Reading a nanobody interface with peptidyl-tRNA hydrolase

The target, a bacterial peptidyl-tRNA hydrolase: MKMYILVRDDIPLGFAMVAVAHASLAGYLKFQESPEVKEWLSGPFFKAVCKVNPKEFENAKLVPDHVVLTESALGNQEVAIVFKPRIEWPKMFKFLKLYREAPSVSPAGATDA

The starting nanobody: QVQLVESGGGLVQAGGSLRLSCAASGFTISSYSTHWYRQAPGKEREWVAAINAKGDRTHYADSVKGRFTISRDNAKNTVYLQMNSLKPEDTAVYYCNVDNKFELGKLLDYWGQGTQVTVSS

Predicted starting complex, target first:
């Protein structure tokens, strides 16, 4: 069971990092009373942070149980979208790319963002 | 005074049709994706359909696909759910929602009061 956070691919890295932090908190605050979040918190509470283009971002809004994050320093641009944790995901999530920097860092590989 | 008001529910025989309306006031619905949910007595609220802000993309739950159509009229600040080939299983209170933004440190989470749909066999 994962919390997906989708981040716009057209914003600076510093804004993307803050957006992920805000998205994680906003997703919890919105859905904290749900059975899914309670179950998610009882385990390793995995997150998947994905990089999306504007079209993928708009399509993601069709998936229920989410919160869109805006950034005032970017003119209230929509910068991230976070989803309530769940087991089954729409097909579009299967094709999303994890948010990764250019070449991988040192020998210890990361599994999720 | 932000409000979503659902209307168009009622009693209909199986195989019949209804059109639900979700009218927004106090904000512009065309800035949001809009979702329909339903809740039958003693059951959890179930997602039904979604339409994006532009109105050119839609998504449906498997249980209603091919029978229900979501649409929008942004000039009227309203989203619709056309329900055809209704079944007794569709009996529920139907809600619309635009719960998709966190701005300036607060959640913008708008729900309507709901409209009852009852499908008799």
């Amino acid at each position: 069971m994962k919390m997906y956070i989708l981040v716009r691919d057209d914003i600076p890295l510093g804004f993307a990092m803050v957006a992920v932090a805000h998205a994680s908190l906003a997703g919890y605050l919105k859905f904290q009373e749900s059975p899914e979040v309670k179950e998610w918190l009882s385990g390793p509470f995995f997150k998947a942070v994905c990089k999306v283009n504007p079209k993928e971002f708009e399509n993601a809004k069709l998936v229920p149980d989410h919160v869109v994050l805006t950034e005032s320093a970017l003119g209230n641009q929509e910068v991230a979208i976070v989803f309530k944790p769940r087991i089954e995901w729409p097909k579009m999530f299967k094709f999303l790319k994890l948010y990764r920097e250019a070449p991988s860092v040192s020998p210890a590989g990361a599994t999720d963002a | 005074q932000v409000q979503l008001v659902e209307s168009g529910g009622g009693l209909v025989q199986a195989g019949g049709s209804l059109r639900l309306s979700c009218a927004a006031s106090g904000f512009t619905i065309s800035s949001y994706s809009t979702h329909w949910y339903r809740q039958a007595p003693g059951k959890e609220r179930e997602w039904v359909a979604a339409i994006n802000a532009k109105g050119d993309r839609t998504h449906y739950a498997d249980s209603v696909k091919g029978r229900f159509t979501i649409s929008r009229d942004n000039a009227k600040n309203t989203v619709y759910l056309q329900m055809n080939s209704l079944k007794p299983e569709d009996t529920a209170v139907y809600y619309c929602n635009v719960d998709n933004k966190f701005e300036l440190g607060k959640l913008l989470d708008y729900w309507g009061q709901g409209t009852q749909v009852t499908v008799s066999s």

The site centers on a target strand running from His66 to Glu71, with Glu78 nearby. The nanobody's CDR3 pairs with this strand and reaches the helix bearing Ala26 and Lys30, while CDR1, CDR2 and the framework meet the target's Asn59 to Asp65 stretch. Numbering is sequential along each chain, not by an antibody scheme. All structures and binding changes here are computed, not measured in the lab.

Each mutant is compared with the working design, the best so far, and every swap is in the nanobody.

What happens when Ile51→Phe, His59→Tyr and Asp109→Tyr are made together? The mutant is predicted to destabilize the complex greatly, and no reliable pose emerges. The two CDR2 residues only graze target Leu62, whereas Asp109 forms a salt bridge with target Lys30 that tyrosine cannot make. That loss may matter, but the three effects cannot be separated here.

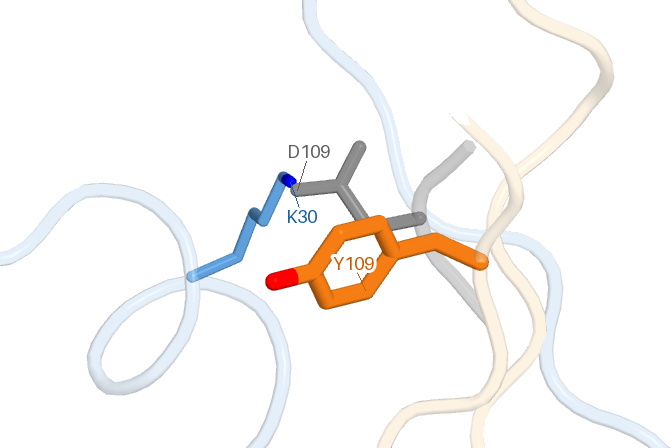
Asp109→Tyr beside target Lys30, with the old side chain gray, the new one orange and target residues blue. Here and below, any dashes link polar atoms that lie close in one sampled model; the description keeps to bonds found in a majority of the models.

Does Lys101→Arg, one positive residue for another, make a difference? The calculation favors it. Both side chains form a salt bridge with target Glu78, but arginine also packs against it, plausibly thanks to its broad, flat guanidinium group. In CDR2, Arg57 and His59 gain contact with target Leu62. Arg101 enters the working design.

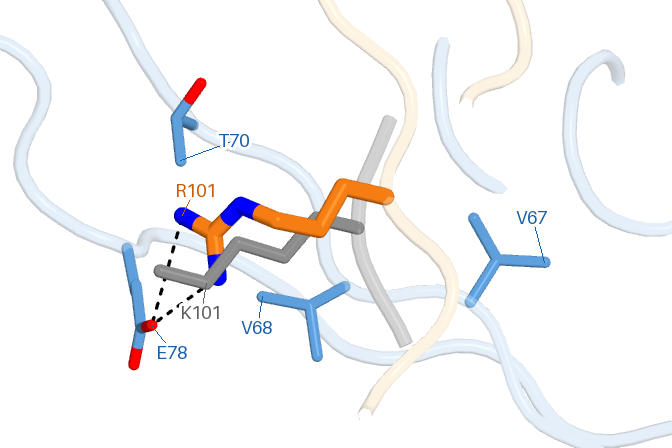
Lys101→Arg with target Val67, Val68, Thr70 and Glu78.

How does His35→Gln fare in CDR1? Its predicted effect is negative. Glutamine preserves the hydrogen bond to the backbone of target Lys61 but loses histidine's packing on target Leu62 and Pro64. The nanobody's Asn52, Arg57 and His59 also lose contact with Leu62. The ring seems to offer a shape that a flexible amide cannot match.

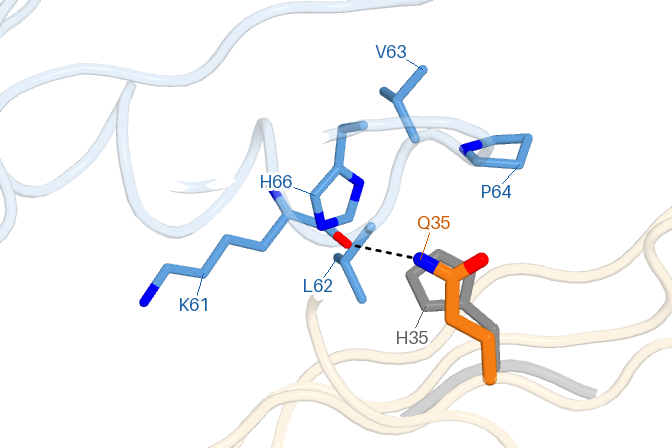
His35→Gln with target Lys61, Leu62, Val63, Pro64 and His66.

What about Ser33→Trp, in the same loop? It is strongly disfavored by the calculation, which cannot place the nanobody with confidence. Serine already rests against target Lys61, so there is probably too little room for an indole.

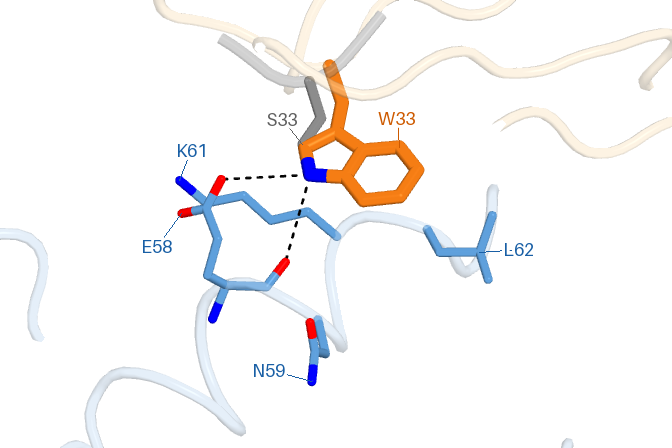
Ser33→Trp with target Glu58, Asn59, Lys61 and Leu62.

How do Asn52→Thr, Asp99→Ser and Arg101→Gly act in combination? The predicted effect is strongly negative, with no dependable pose. In the working design, Asn52 packs on target Leu62, Asp99 touches target Lys61 and hydrogen-bonds to target His66, and Arg101 pairs with target Glu78. Glycine cannot keep that salt bridge and may loosen CDR3, though no single swap can be blamed.

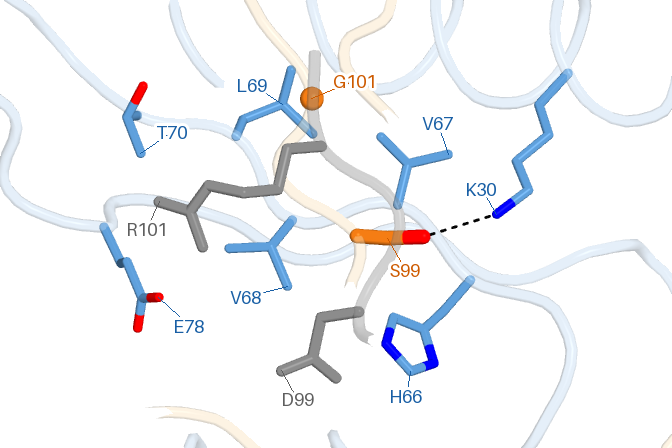
Arg101→Gly and Asp99→Ser with target Lys30, His66 through Thr70, and Glu78.

What does Asn100→Ala do in CDR3? It is predicted to stabilize the complex greatly. Asparagine's hydrogen bond to the backbone of target His66 disappears, but the main-chain bond to target Val68 remains, and alanine packs on target Lys30 as well as Val67. A methyl group may suit this largely nonpolar spot better than an amide that must shed water. The gain comes even though Asn52, Arg57 and His59 lose their packing on target Leu62 and Arg57 nears the like-charged target Lys55. Ala100 is carried forward.

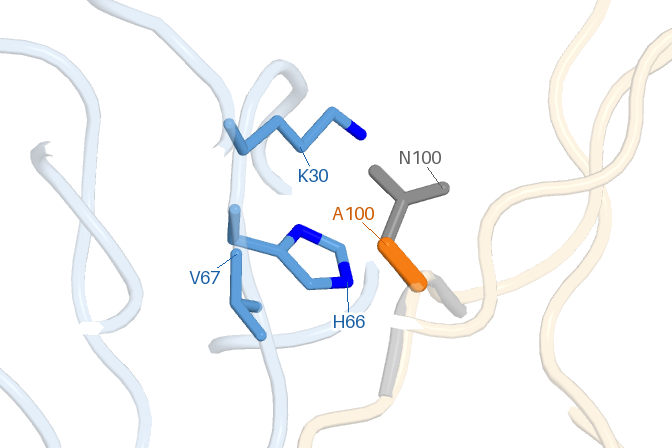
Asn100→Ala with target Lys30, His66 and Val67.

Where does Arg101→Asn leave the design? The calculation disfavors it. Short and neutral, asparagine gives up the salt bridge to target Glu78 and only brushes target Val67, Val68 and Thr70. A new contact between His35 and target His66 apparently does not compensate.

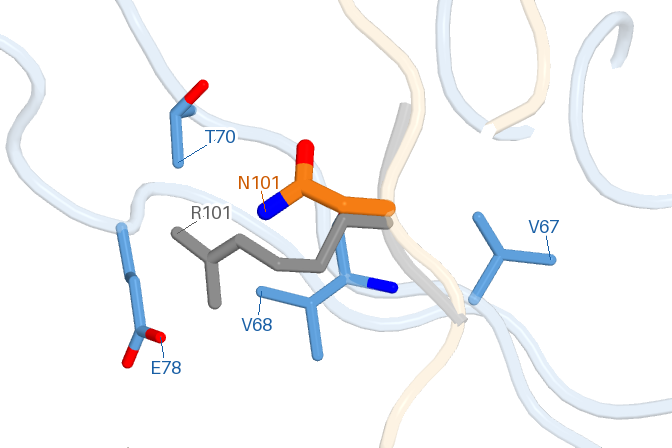
Arg101→Asn with target Val67, Val68, Thr70 and Glu78.

Does Leu104→Phe matter? The predicted effect is about neutral. Leucine only skims target Ser72, and phenylalanine finds no lasting partner, so the extra nonpolar surface seems to go unused at this edge of the site. Leu104 stays.

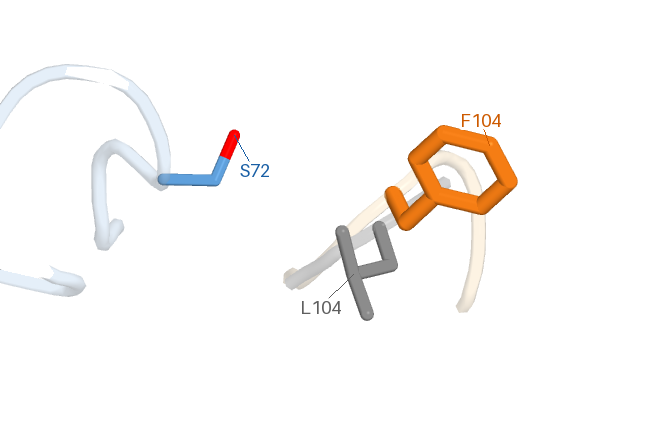
Leu104→Phe beside target Ser72.

What comes of His59→Trp, Arg101→Leu and Leu107→Tyr? Together they are predicted to destabilize the complex severely, leaving its pose uncertain. His59 has little contact with target Leu62, but Arg101 supplies the bridge to target Glu78, and Leu107 lies against target Lys30 and Val67. Lost charge, crowding by the larger rings, or both could be responsible.

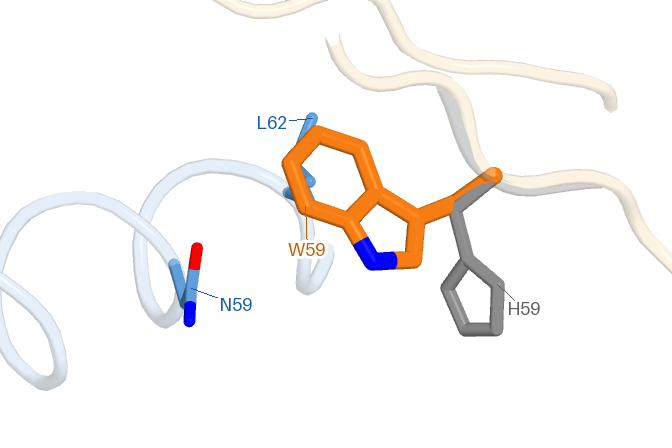
His59→Trp, with the mutant laid onto the earlier design's pose, near target Asn59 and Leu62.

What does Ile51→Phe do on its own? Predicted stability is essentially unchanged, and the swap is not adopted. Either side chain only grazes target Leu62, although Asn52 and Arg57 regain their packing on it. This suggests that the first mutant's trouble owed more to its tyrosines, but the background has since changed.

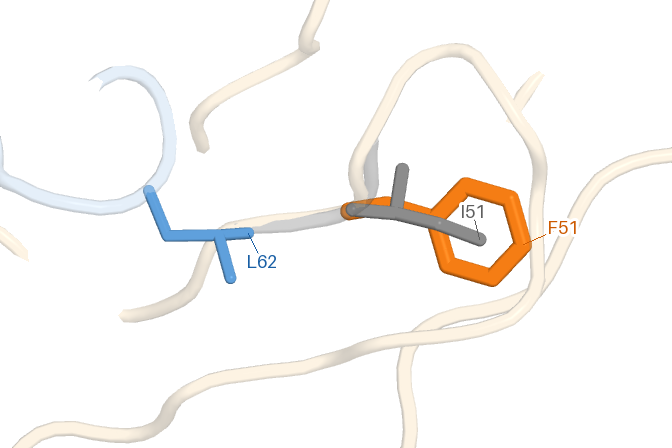
Ile51→Phe beside target Leu62.

How is the trio Ala50→Gly, Ile51→Leu and Asp99→Asn judged? The calculation disfavors it. Glycine loses most of alanine's contact with target Leu62, and leucine stays as peripheral as isoleucine. Asn99 touches target His66 without aspartate's hydrogen bond or its packing on target Val68. Contacts shift elsewhere too: Ser33 gains a bond to the backbone of target Lys61, while Phe102 loses target Leu29. The cost may be spread among the swaps.

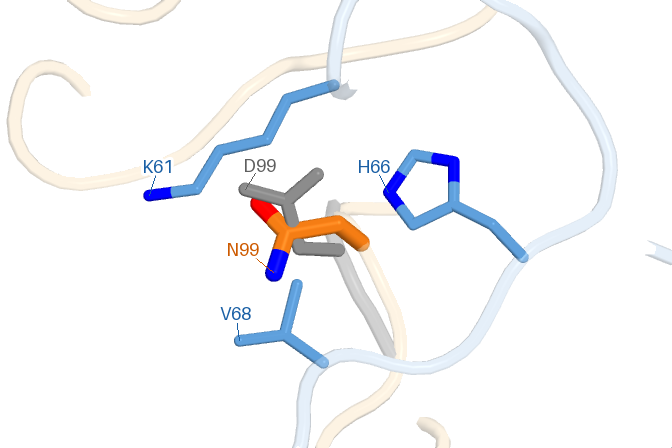
Asp99→Asn with target Lys61, His66 and Val68.

What is the effect of Arg101→Trp? The predicted effect is negative and large. Tryptophan packs on target Val68, Thr70 and Glu78 but cannot form the salt bridge. Covering a carboxylate without offering a countercharge may explain why this is costlier than asparagine.

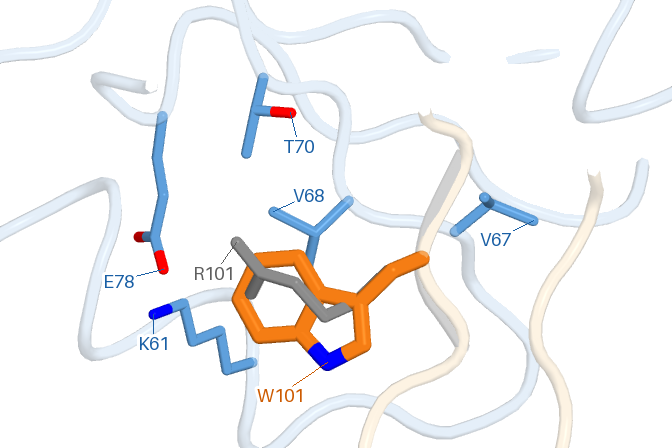
Arg101→Trp with target Lys61, Val67, Val68, Thr70 and Glu78.

What follows from Ser33→Ala, Glu103→Asn and Leu108→Tyr? The set is predicted to stabilize the complex. Alanine packs on target Lys61, which serine by now only brushes. Asparagine keeps glutamate's hydrogen bond to target Thr70 and adds packing and a bond to its backbone. Neither residue at 108 holds a steady target contact. Asp99 also gains packing on target His66 and Arg101 on target Val68, though Arg101 nears the like-charged target Lys61. Asn103 and Ala33 look the likelier contributors, but neither is tested alone. All three join the working design.

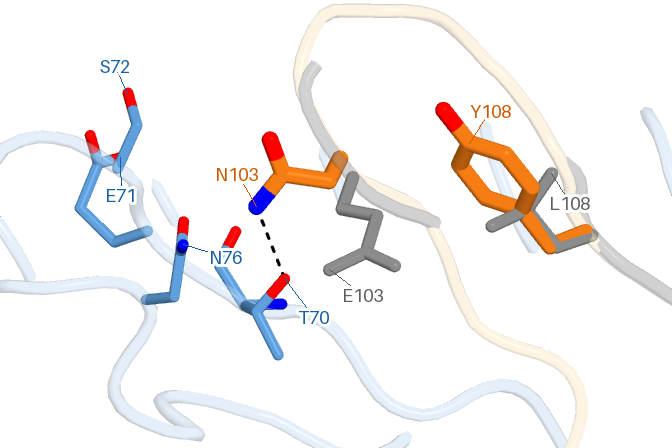
Glu103→Asn and Leu108→Tyr with target Thr70, Glu71, Ser72 and Asn76.

How does the interface respond to Asp99→Trp? The calculation strongly disfavors the swap. Aspartate nestles among target Lys61, His66 and Val68, hydrogen-bonding to the histidine, whereas tryptophan keeps no stable target contact. Tyr37 also loses target Pro64, and Arg57 loses target Asn59, which suggests that the ring does not fit and shifts the nanobody.

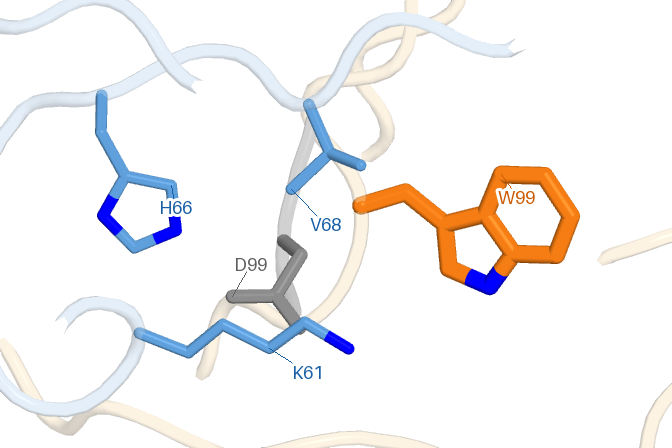
Asp99→Trp with target Lys61, His66 and Val68.

What if Ala33→Ser, Ala100→Asn and Arg101→Lys restore three starting residues? This is predicted to destabilize the complex greatly. Serine still touches target Lys61, and lysine still bridges to target Glu78. Asn100 regains its bond to the backbone of target His66 but loses the packing on target Lys30. These modest contact changes hardly explain the size of the drop, though it agrees with the earlier single swaps at 100 and 101.

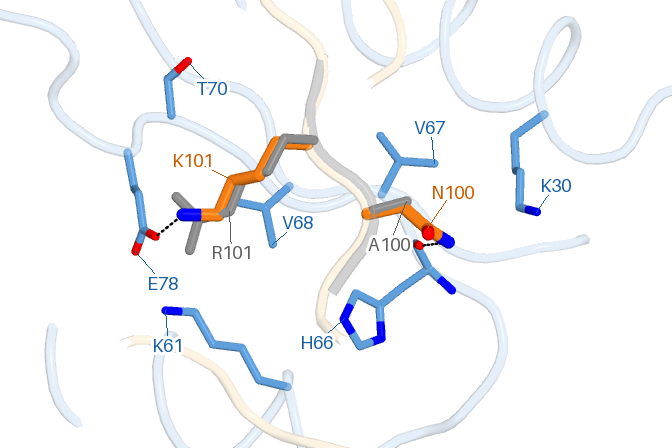
Arg101→Lys and Ala100→Asn with target Lys30, Lys61, His66, Val67, Val68, Thr70 and Glu78.

Does Leu107→Val change anything? Yes, its predicted effect is negative. Leucine spans target Lys30 and Val67, while the shorter valine reaches only Lys30. Phe102 also loses target Leu29, and Asn103 its bond to the backbone of target Thr70, so leucine's length may help seat the whole loop.

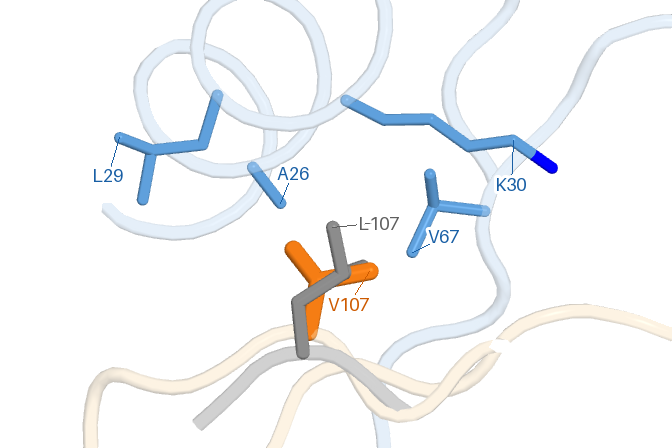
Leu107→Val with target Ala26, Leu29, Lys30 and Val67.

How do Asp99→Glu, Arg101→Leu and Phe102→Trp add up? The mutant is disfavored by the calculation. Glu99 gains a salt bridge to target Lys61 but approaches the like-charged target Glu78, with which Leu101 cannot pair. Trp102 keeps phenylalanine's main-chain bonds and its packing on target Ala26, Leu29 and Leu69, and adds target Leu25. His35 and Tyr37 lose target Pro64. The missing arginine is a reasonable suspect, and tryptophan's own effect remains unknown.

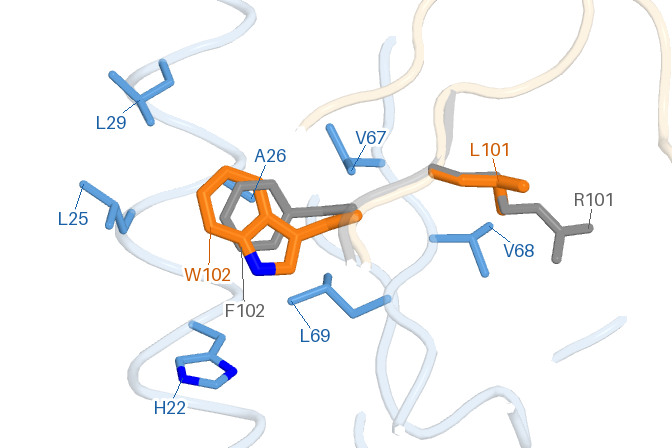
Phe102→Trp and Arg101→Leu with target His22, Leu25, Ala26, Leu29, Val67, Val68 and Leu69.

What results from His35→Glu, Arg101→Lys and Leu107→Gly? The predicted effect is sharply negative, and no trustworthy pose is found. The mutant removes the ring lying on target Leu62 and Pro64, the arginine facing target Glu78, and the leucine covering target Lys30 and Val67. Single swaps have favored the current residue at each position, so the costs may accumulate.

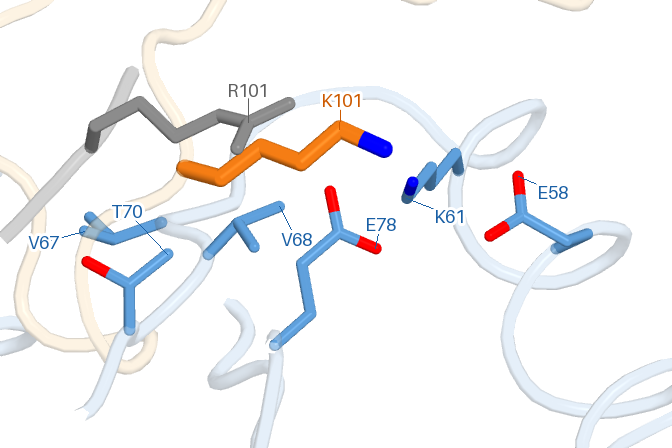
Arg101→Lys, with the mutant laid onto the earlier design's pose, near target Glu58, Lys61, Val67, Val68, Thr70 and Glu78.

What does Asp99→Gly do? It leaves predicted stability about the same and is not kept. Glycine gives up aspartate's hydrogen bond and packing, only grazing target His66. In exchange, Asn52 and His59 meet target Leu62, and Arg101 no longer sits close to target Lys61. These changes may cancel, so the trouble with Trp99 probably lies in its bulk more than in the missing aspartate.

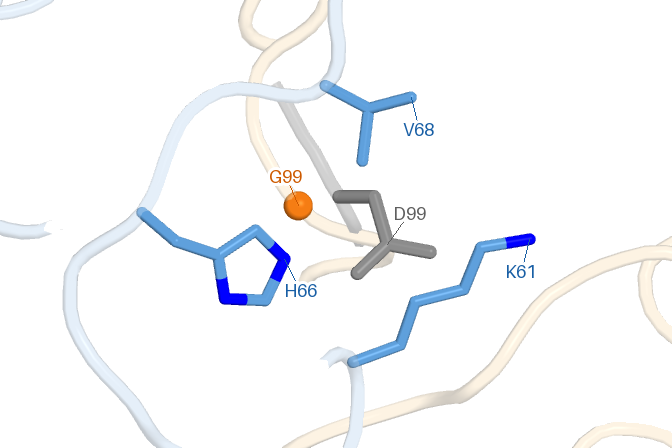
Asp99→Gly with target Lys61, His66 and Val68.

The best design overall carries Ser33→Ala, Asn100→Ala, Lys101→Arg, Glu103→Asn and Leu108→Tyr. The calculation favors it strongly over the start and models its interface with confidence.

Its sequence: QVQLVESGGGLVQAGGSLRLSCAASGFTISSYATHWYRQAPGKEREWVAAINAKGDRTHYADSVKGRFTISRDNAKNTVYLQMNSLKPEDTAVYYCNVDARFNLGKLYDYWGQGTQVTVSS

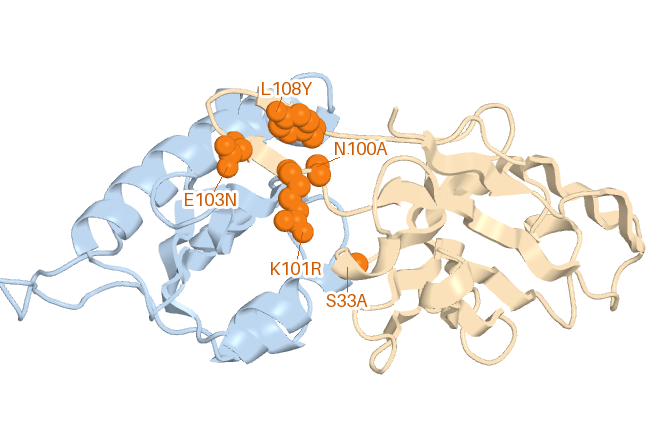
The final complex, with the target pale blue, the nanobody pale orange and side chains that differ from the start as orange spheres.

For this target, the predictions favor a CDR3 that pairs its backbone with target Val68 and Thr70 and fits side chains closely around that strand. They prefer alanine at 100 against target Lys30 and Val67, arginine at 101 facing target Glu78, and leucine's reach at 107. Phe102 covers the nonpolar patch of target Ala26, Leu29 and Leu69, Asn103 bonds to target Thr70, and Asp109 pairs with target Lys30, though none of these three is tested in isolation.

Outside CDR3, the predictions favor histidine at 35 against target Lys61, Leu62 and Pro64, and a small residue at 33. The framework's Tyr37 and Trp47, never varied, cover target Pro64, with Tyr37 also bonding to target Asp65. Positions 51 and 104 accept phenylalanine without predicted gain, and 99 tolerates glycine. The changes to avoid are a bulky ring at 33 or 99, a neutral residue at 101, asparagine at 100, glutamine at 35 and a shorter side chain at 107.